The surface covered in this walk-through is a patch of helices and loops on a co-chaperone DjlA N-terminal domain-containing protein from Fulvivirga. It mixes acidic side chains with aliphatic and aromatic ones. The binder is an antibody Fv, whose residues are always marked heavy or light; unmarked residues belong to the target. Numbering is sequential along each chain and follows no antibody scheme.

The target: MGLLDIFSSGSEERKSHIKNLISVAMADGHLAEEEWALLTRVAQRLRMSSEEIQNIKNNPADIQFVVPKKYKEKIQQVNDLVALMMVDGDIDQSELELCKKIALKLDLLPRVVNDLVNKAYYRFNDN

The starting design: VH: EVQLVQSGAEVKKPGSSVKVSCKASGGSFSSSYFSWVRQAPGQGLEWMGGINVYYDIANYAQKFQGRVTITADESTSTAYMELSSLRSEDTAVYYCARSVGVPGEEFGIGISWGQGTLVTVSS VL: NFMLTQPHSVSESPGKTVTISCTRSSGSIGSHNVYWYQQRPGSAPTTVIYRDTERQSGVPDRFSGSIDSSSNSASLTISGLKTEDEADYYCQSKEASTGAKVFGGGTKLTVL

Predicted structure:
Amino acid sequence: MGLLDIFSSGSEERKSHIKNLISVAMADGHLAEEEWALLTRVAQRLRMSSEEIQNIKNNPADIQFVVPKKYKEKIQQVNDLVALMMVDGDIDQSELELCKKIALKLDLLPRVVNDLVNKAYYRFNDN
Amino acid sequence: EVQLVQSGAEVKKPGSSVKVSCKASGGSFSSSYFSWVRQAPGQGLEWMGGINVYYDIANYAQKFQGRVTITADESTSTAYMELSSLRSEDTAVYYCARSVGVPGEEFGIGISWGQGTLVTVSS
Amino acid sequence: NFMLTQPHSVSESPGKTVTISCTRSSGSIGSHNVYWYQQRPGSAPTTVIYRDTERQSGVPDRFSGSIDSSSNSASLTISGLKTEDEADYYCQSKEASTGAKVFGGGTKLTVL
Repeated sequence: MGLLDIFSSGSEERKSHIKNLISVAMADGHLAEEEWALLTRVAQRLRMSSEEIQNIKNNPADIQFVVPKKYKEKIQQVNDLVALMMVDGDIDQSELELCKKIALKLDLLPRVVNDLVNKAYYRFNDN
Repeated sequence: EVQLVQSGAEVKKPGSSVKVSCKASGGSFSSSYFSWVRQAPGQGLEWMGGINVYYDIANYAQKFQGRVTITADESTSTAYMELSSLRSEDTAVYYCARSVGVPGEEFGIGISWGQGTLVTVSS
Repeated sequence: NFMLTQPHSVSESPGKTVTISCTRSSGSIGSHNVYWYQQRPGSAPTTVIYRDTERQSGVPDRFSGSIDSSSNSASLTISGLKTEDEADYYCQSKEASTGAKVFGGGTKLTVL
């Protein structure tokens, strides 16, 4: 039994996170090369294969939304989403809106969501 | 304020390579995204690619895929663009431009441009 | 696989107002940020507007950017025209399918 096997419920959490990343990246229907590169690195950190990523991309309806139990893991998921938005040095409005929606579904307070997401777009939410 | 200083003009023969540098000061190099943009004589601006320094992830325009390599060296705060298999139509002024590349980074909001590097490709 | 179409040239008198359009051929103009750059003859570009409407530091408030979803276009408006505003102006946005940055063809502004 390896350390990866200890987290089988975390496996569904990791799939949910990857689906959310793909959804943000594809908010306008397409996945850019640099977004794919960052997604692949996140998946490697999560010990997920390229085949698993592709299966999620092709079959998103099979993946349930999972809220992490730990606050730190919720924050990490939002930071990954924001990193994806920023990877080409330009934040798209459709990605920003979907990222905020996902962060709220992760059971984070609206003020925390604004702080984490709007820092990537505006300084201190005050423009 | 972020300032970008590029390497000097170069004259190259067809089939060779050129590597243009872009040294940044006045901001956080590691938190930057650098674009490379060229302008042929009498023509408009053309994006070639860019690099997110923090993630070390480059992306390229399809036209240049396979011929262009964009890198960054954090120890010298310098971004590089290398274009191989040069042709006469690659004669242009090459610009670097810097924007914010990571979440929460707030200095240098907006986009700064280098002064440009003329690359002339002739036999 | 989209284009940003700008008028080739515009001209107007000092003190007047000019608007330079940037029309996106496919996909929504509002889905991706629009940037505006000024390039005076013989000089490097400088940024005027980033993220649709935000003026770069040091740019006078007579420069403004806007988005019009109904015509699928962005606009750069320059009021109180000065002779130093004579330059080429480029808009730029992003190609959704490739992530490529795409420039408009540029507009030569003449101040007569």

Every structure and every effect on binding described here is a computed prediction, not a measurement. Each trial mutates the current lead, the best design so far. At first that is the starting design, which cannot be placed on the target with confidence.

Trial 1 is light K94V, in CDR-L3, and its predicted effect on affinity is detrimental. A long, positively charged side chain becomes short and nonpolar, but neither version has a reliable pose, so contacts cannot explain the result. The starting design remains the current lead.

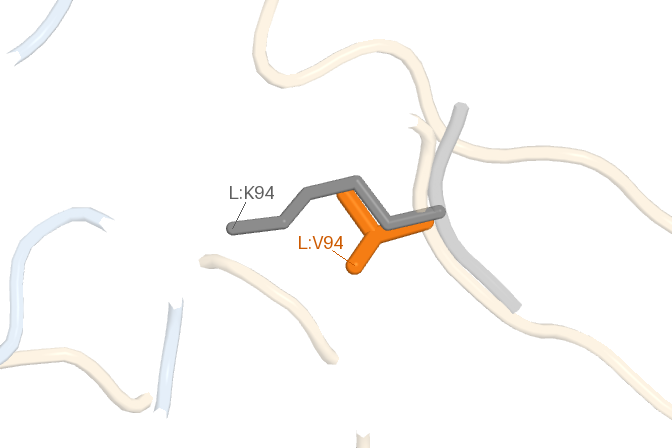
Light K94V, with the old binder laid onto the new pose, the old side chain gray and the new one orange; target residues, blue in close-ups, are too distant to be drawn. These views use one predicted model apiece and draw its polar contacts as dashes; the text goes by what most predictions agree on, which may be fewer bonds.

Should the binder carry heavy G101E and heavy P103L, as in trial 2, its affinity is expected to fall. Replacing glycine and proline can change the shapes open to CDR-H3, but without a trustworthy pose before or after, the cause is unknown. Neither mutation is kept.

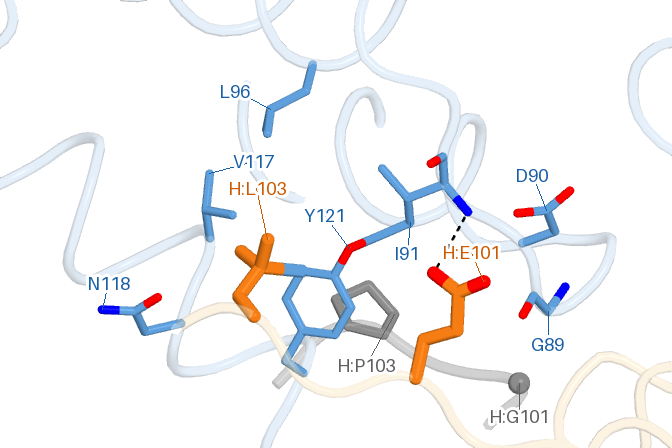
Heavy G101E and heavy P103L near G89, D90, I91, N118 and Y121, with the old binder laid onto the new pose.

Should trial 3's heavy Y33K and light S97Y be adopted, the target is predicted to be held more weakly. CDR-H1 trades a ring for a charge, while CDR-L3 gains a ring. The binder's placement is still uncertain, leaving no contacts to interpret, and both mutations are dropped.

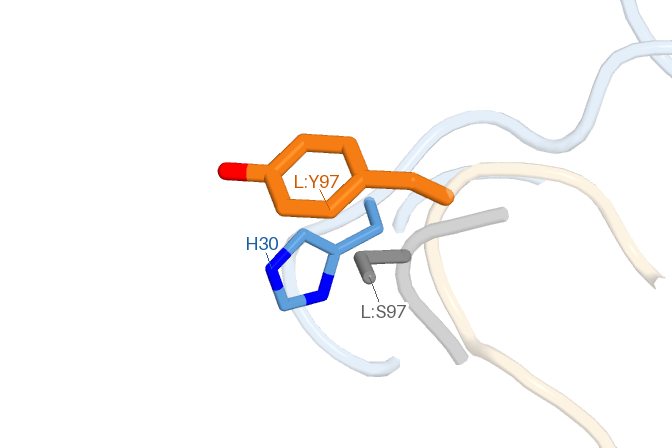
Light S97Y beside H30 of the target.

Carrying heavy A58P and heavy I109W in trial 4, the binder is predicted to attach far more firmly. A credible pose now appears. Heavy W109, in CDR-H3, lies against M86, G89 and Y121 and hydrogen-bonds to Y121, a setting that suits a broad ring bearing a polar NH. Heavy P58, in CDR-H2, only grazes E34, though proline could help by stiffening its loop. The mutations arrive together, so neither can take the credit alone. This design becomes the current lead.

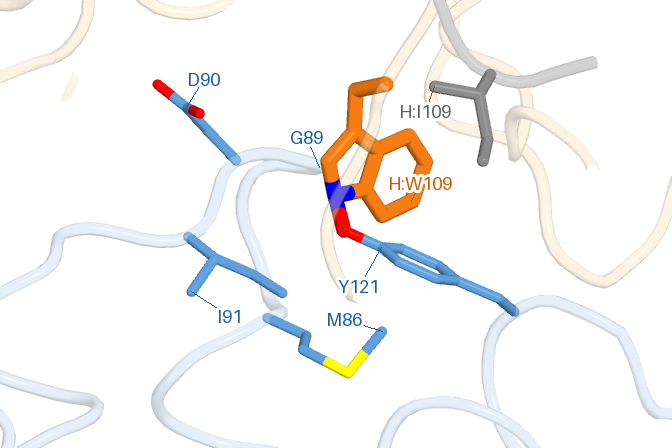
Heavy I109W among M86, G89, D90, I91 and Y121, with the old binder laid onto the new pose.

After heavy Y33W and light K101T in trial 5, the modelled binder holds the target far more loosely than the current lead does. Heavy Y33 normally hydrogen-bonds to E34 and rests against E34, D88 and G89, while light K101 forms a salt bridge with D88 and hydrogen-bonds to its backbone. Tryptophan is bulkier and lacks the hydroxyl, and threonine has neither lysine's reach nor its charge. Either change could explain why the pose becomes unreliable. Both are discarded.

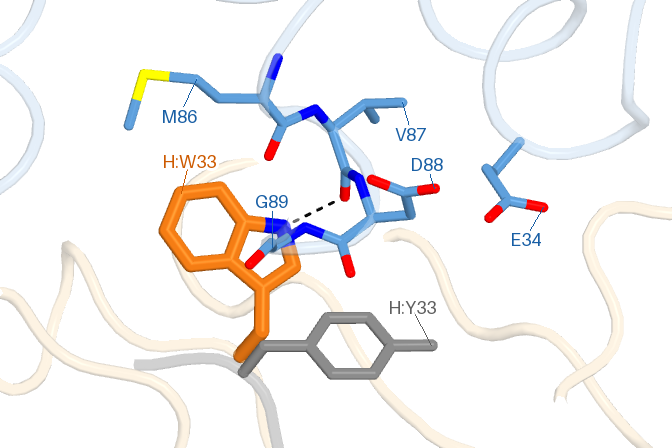
Heavy Y33W with E34, M86, V87, D88 and G89.

Trial 6 is heavy N52L, and its predicted effect on affinity is strongly detrimental. This CDR-H2 asparagine sits against V87 and hydrogen-bonds to its backbone; with leucine, no dependable pose remains. Leucine is roughly similar in size but its side chain cannot hydrogen-bond, which suggests that the polar amide matters even beside a hydrophobic residue. The asparagine stays.

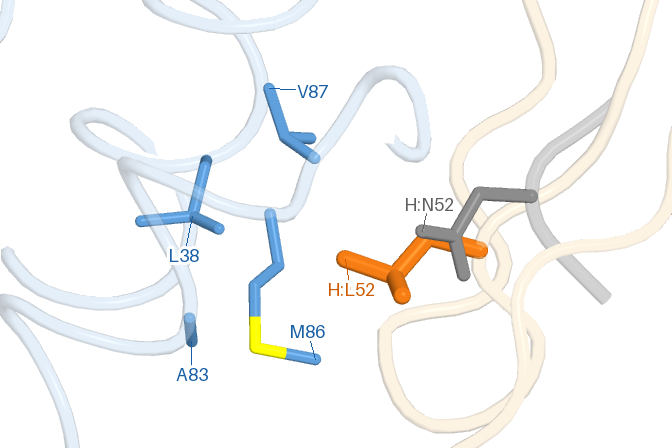
Heavy N52L with L38, A83, M86 and V87.

Should the binder carry heavy P103E and light H32Q, as in trial 7, its affinity is expected to fall sharply. In the current lead, heavy P103 just brushes Y122, while light H32 leans on D28 and hydrogen-bonds to D28 and D92. The mutant cannot be placed confidently. Glutamate may loosen CDR-H3 or bring unwelcome charge toward an acidic surface, and glutamine may fail to reproduce histidine's geometry. These possibilities cannot be separated, and neither mutation is kept.

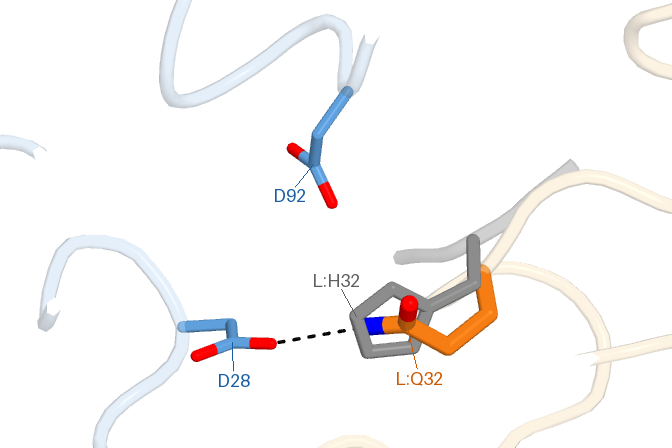
Light H32Q with D28 and D92.

Should trial 8's heavy G110N be adopted, the target is predicted to be held more tightly. Neither residue makes steady contact with the target, so the effect is probably indirect, perhaps through a less flexible CDR-H3. Heavy S31 gains a hydrogen bond to the Y121 backbone, the heavy F107 backbone gains one to N118, and light R51 replaces heavy F107 against I91. Hydrogen bonds from heavy W109 to Y121 and from light H32 to D92 disappear. The mutation joins the current lead.

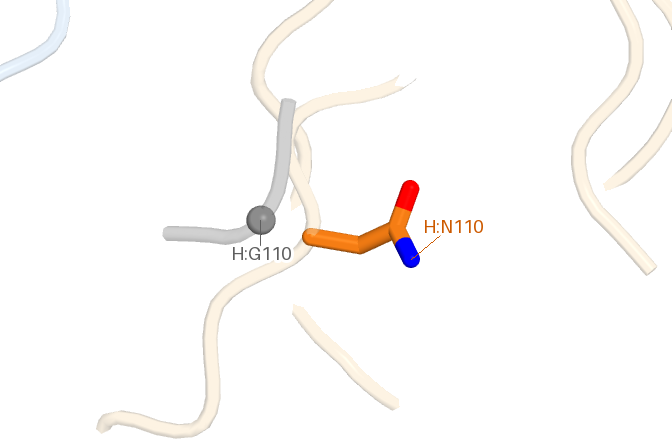
Heavy G110N, with no target residue near enough to be drawn.

Carrying heavy E106P in trial 9, the binder is predicted to attach less firmly. The glutamate's hydrogen bond to N114 gives way to proline packing against N118. The neighbouring heavy F107 loses its backbone bond to N118, heavy Y33 loses its bond to E34, and light R51 leaves I91. New packing, by heavy S28 on F124, heavy I57 on V87 and heavy F107 on I91, apparently does not compensate. The glutamate stays.

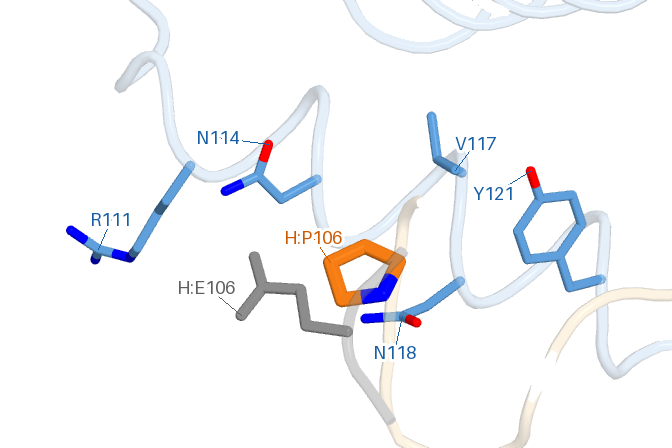
Heavy E106P with R111, N114, V117, N118 and Y121.

After heavy N52Y in trial 10, the modelled binder holds the target more loosely than the current lead does. Tyrosine spreads over M86 and V87 but gives up the bond to the V87 backbone. Heavy Y55 and heavy I57 settle against V87, and heavy N59 replaces heavy Y33 in bonding to E34, while heavy W109 leaves G89 and light R51 leaves I91. Together with the leucine result, this suggests that hydrophobic surface is a poor substitute for the asparagine's hydrogen bond. The mutation is dropped.

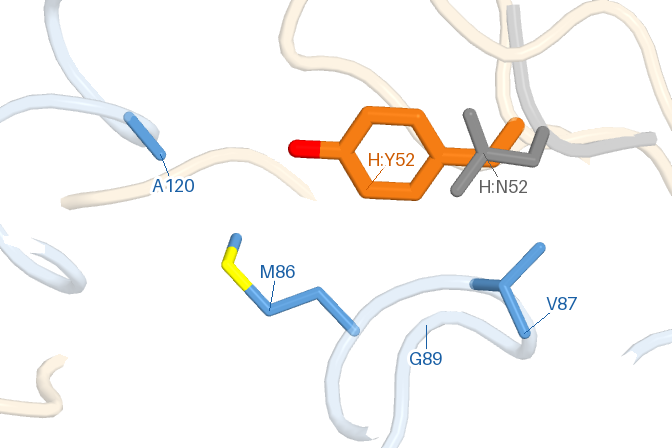
Heavy N52Y with M86, V87, G89 and A120.

Trial 11 is light Y35F, and no appreciable effect on affinity is expected. Removing the hydroxyl removes a hydrogen bond to D90, but the ring still rests against that residue. This bond seems dispensable, perhaps because light N33 also bonds to D90. The current lead keeps its tyrosine.

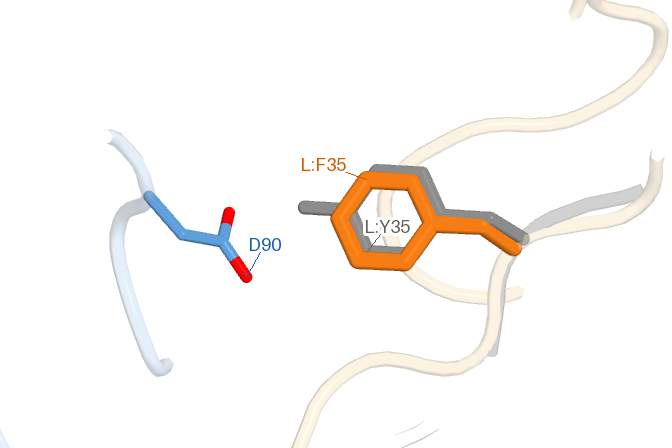
Light Y35F beside D90.

Should the binder carry light N33L and light A96E, as in trial 12, its affinity is expected to fall steeply. Light N33 lies against D90 and hydrogen-bonds to it and to the I91 backbone, whereas light A96 only skims D28 and H30. Leucine cannot make those side-chain bonds, and glutamate would put negative charge near D28. Either or both could account for the loss of a reliable pose. The current lead is unchanged.

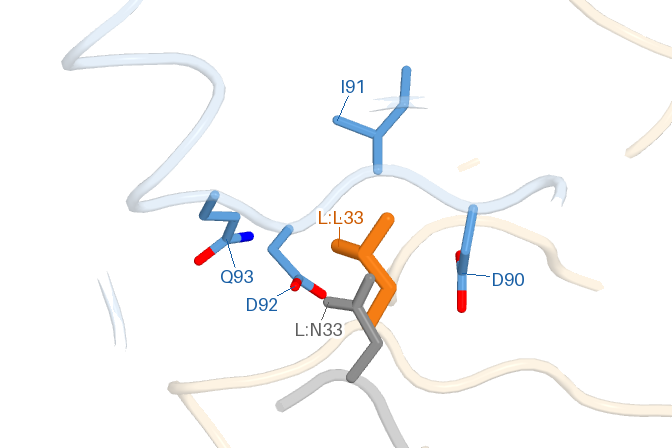
Light N33L with D90, I91, D92 and Q93.

Should trial 13's heavy N52Y and heavy G104A be adopted, the target is predicted to be held far more weakly. Tyrosine again trades the V87 backbone bond for packing on M86 and V87, and heavy N59 again takes over the E34 bond from heavy Y33. Heavy position 104 shifts from glancing contact with Y122 to glancing contact with N118. Heavy F107 loses its backbone bond to N118 and light N33 its packing on D90, although light H32 regains its bond to D92. The drop exceeds that for heavy N52Y alone, so alanine appears to add a cost, possibly by restricting a bend that glycine allows. Neither mutation is kept.

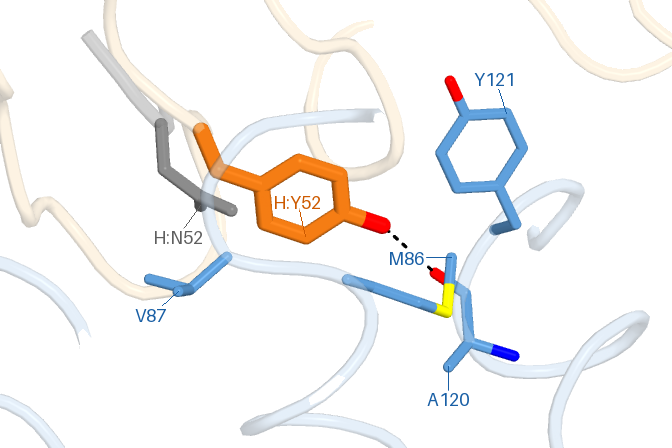
Heavy N52Y with M86, V87, A120 and Y121.

Carrying heavy S28N and heavy W109L in trial 14, the binder is predicted to attach more firmly. Where serine scarcely reaches Y121 and F124, the longer heavy N28 hydrogen-bonds to the R123 backbone and nestles against F124 and N125. Heavy L109 keeps the contact with Y121 but not with G89, and heavy F107 loses its backbone bond to N118. The new CDR-H1 contacts are a plausible source of the gain, but neither mutation is tested alone. Both are carried forward.

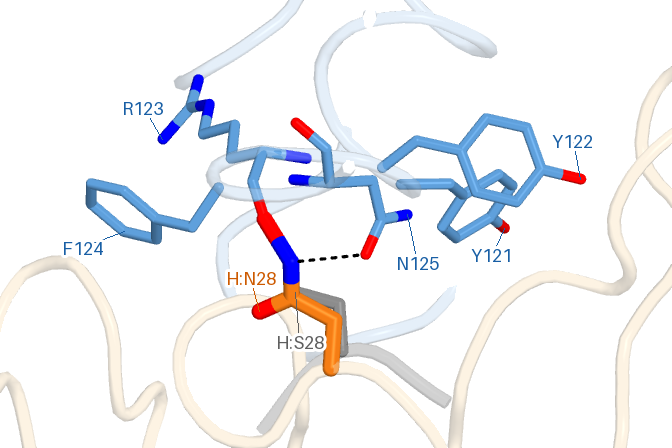
Heavy S28N with Y121, Y122, R123, F124 and N125.

The design from trial 14 is the best overall, with far better predicted binding than the start, though its modelled interface is only moderately confident. It differs from the start by heavy S28N, heavy A58P, heavy I109L and heavy G110N.

The final design: VH: EVQLVQSGAEVKKPGSSVKVSCKASGGNFSSSYFSWVRQAPGQGLEWMGGINVYYDIPNYAQKFQGRVTITADESTSTAYMELSSLRSEDTAVYYCARSVGVPGEEFGLNISWGQGTLVTVSS VL: NFMLTQPHSVSESPGKTVTISCTRSSGSIGSHNVYWYQQRPGSAPTTVIYRDTERQSGVPDRFSGSIDSSSNSASLTISGLKTEDEADYYCQSKEASTGAKVFGGGTKLTVL

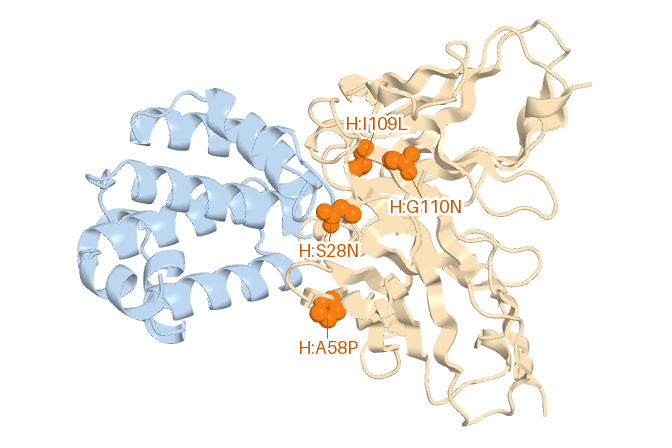
The whole final complex, with the target pale blue, the binder pale orange and the side chains that differ from the start as orange spheres.

The predictions favor a binder that meets this target's acidic residues with hydrogen-bond donors and positive charge. In the final model, heavy Y33 bonds to E34, light H32 to D28 and light N33 to D90, while light K94 forms salt bridges with D88 and D92. Compact amides appear to suit the exposed backbone, with heavy N52 at V87, light N33 at I91 and heavy N28 at R123.

The nonpolar surfaces are matched by aromatic or aliphatic side chains: heavy Y55 and heavy I57 around L38, heavy Y54 on F124, heavy F107 against I91, L96 and V117, and heavy position 109 on Y121, where leucine can serve. Loop shape seems to matter too, since the favored CDR-H3 has asparagine at heavy 110 and keeps heavy G104 and heavy E106.

The predictions disfavor leucine or tyrosine at heavy 52 and proline at heavy 106. Paired mutations also caution, less directly, against removing the partners of the acidic residues or adding glutamate near them. Not every hydrogen bond needs protecting, as the hydroxyl of light Y35 shows, but trading polar contacts for extra packing repeatedly lowers predicted affinity on this surface.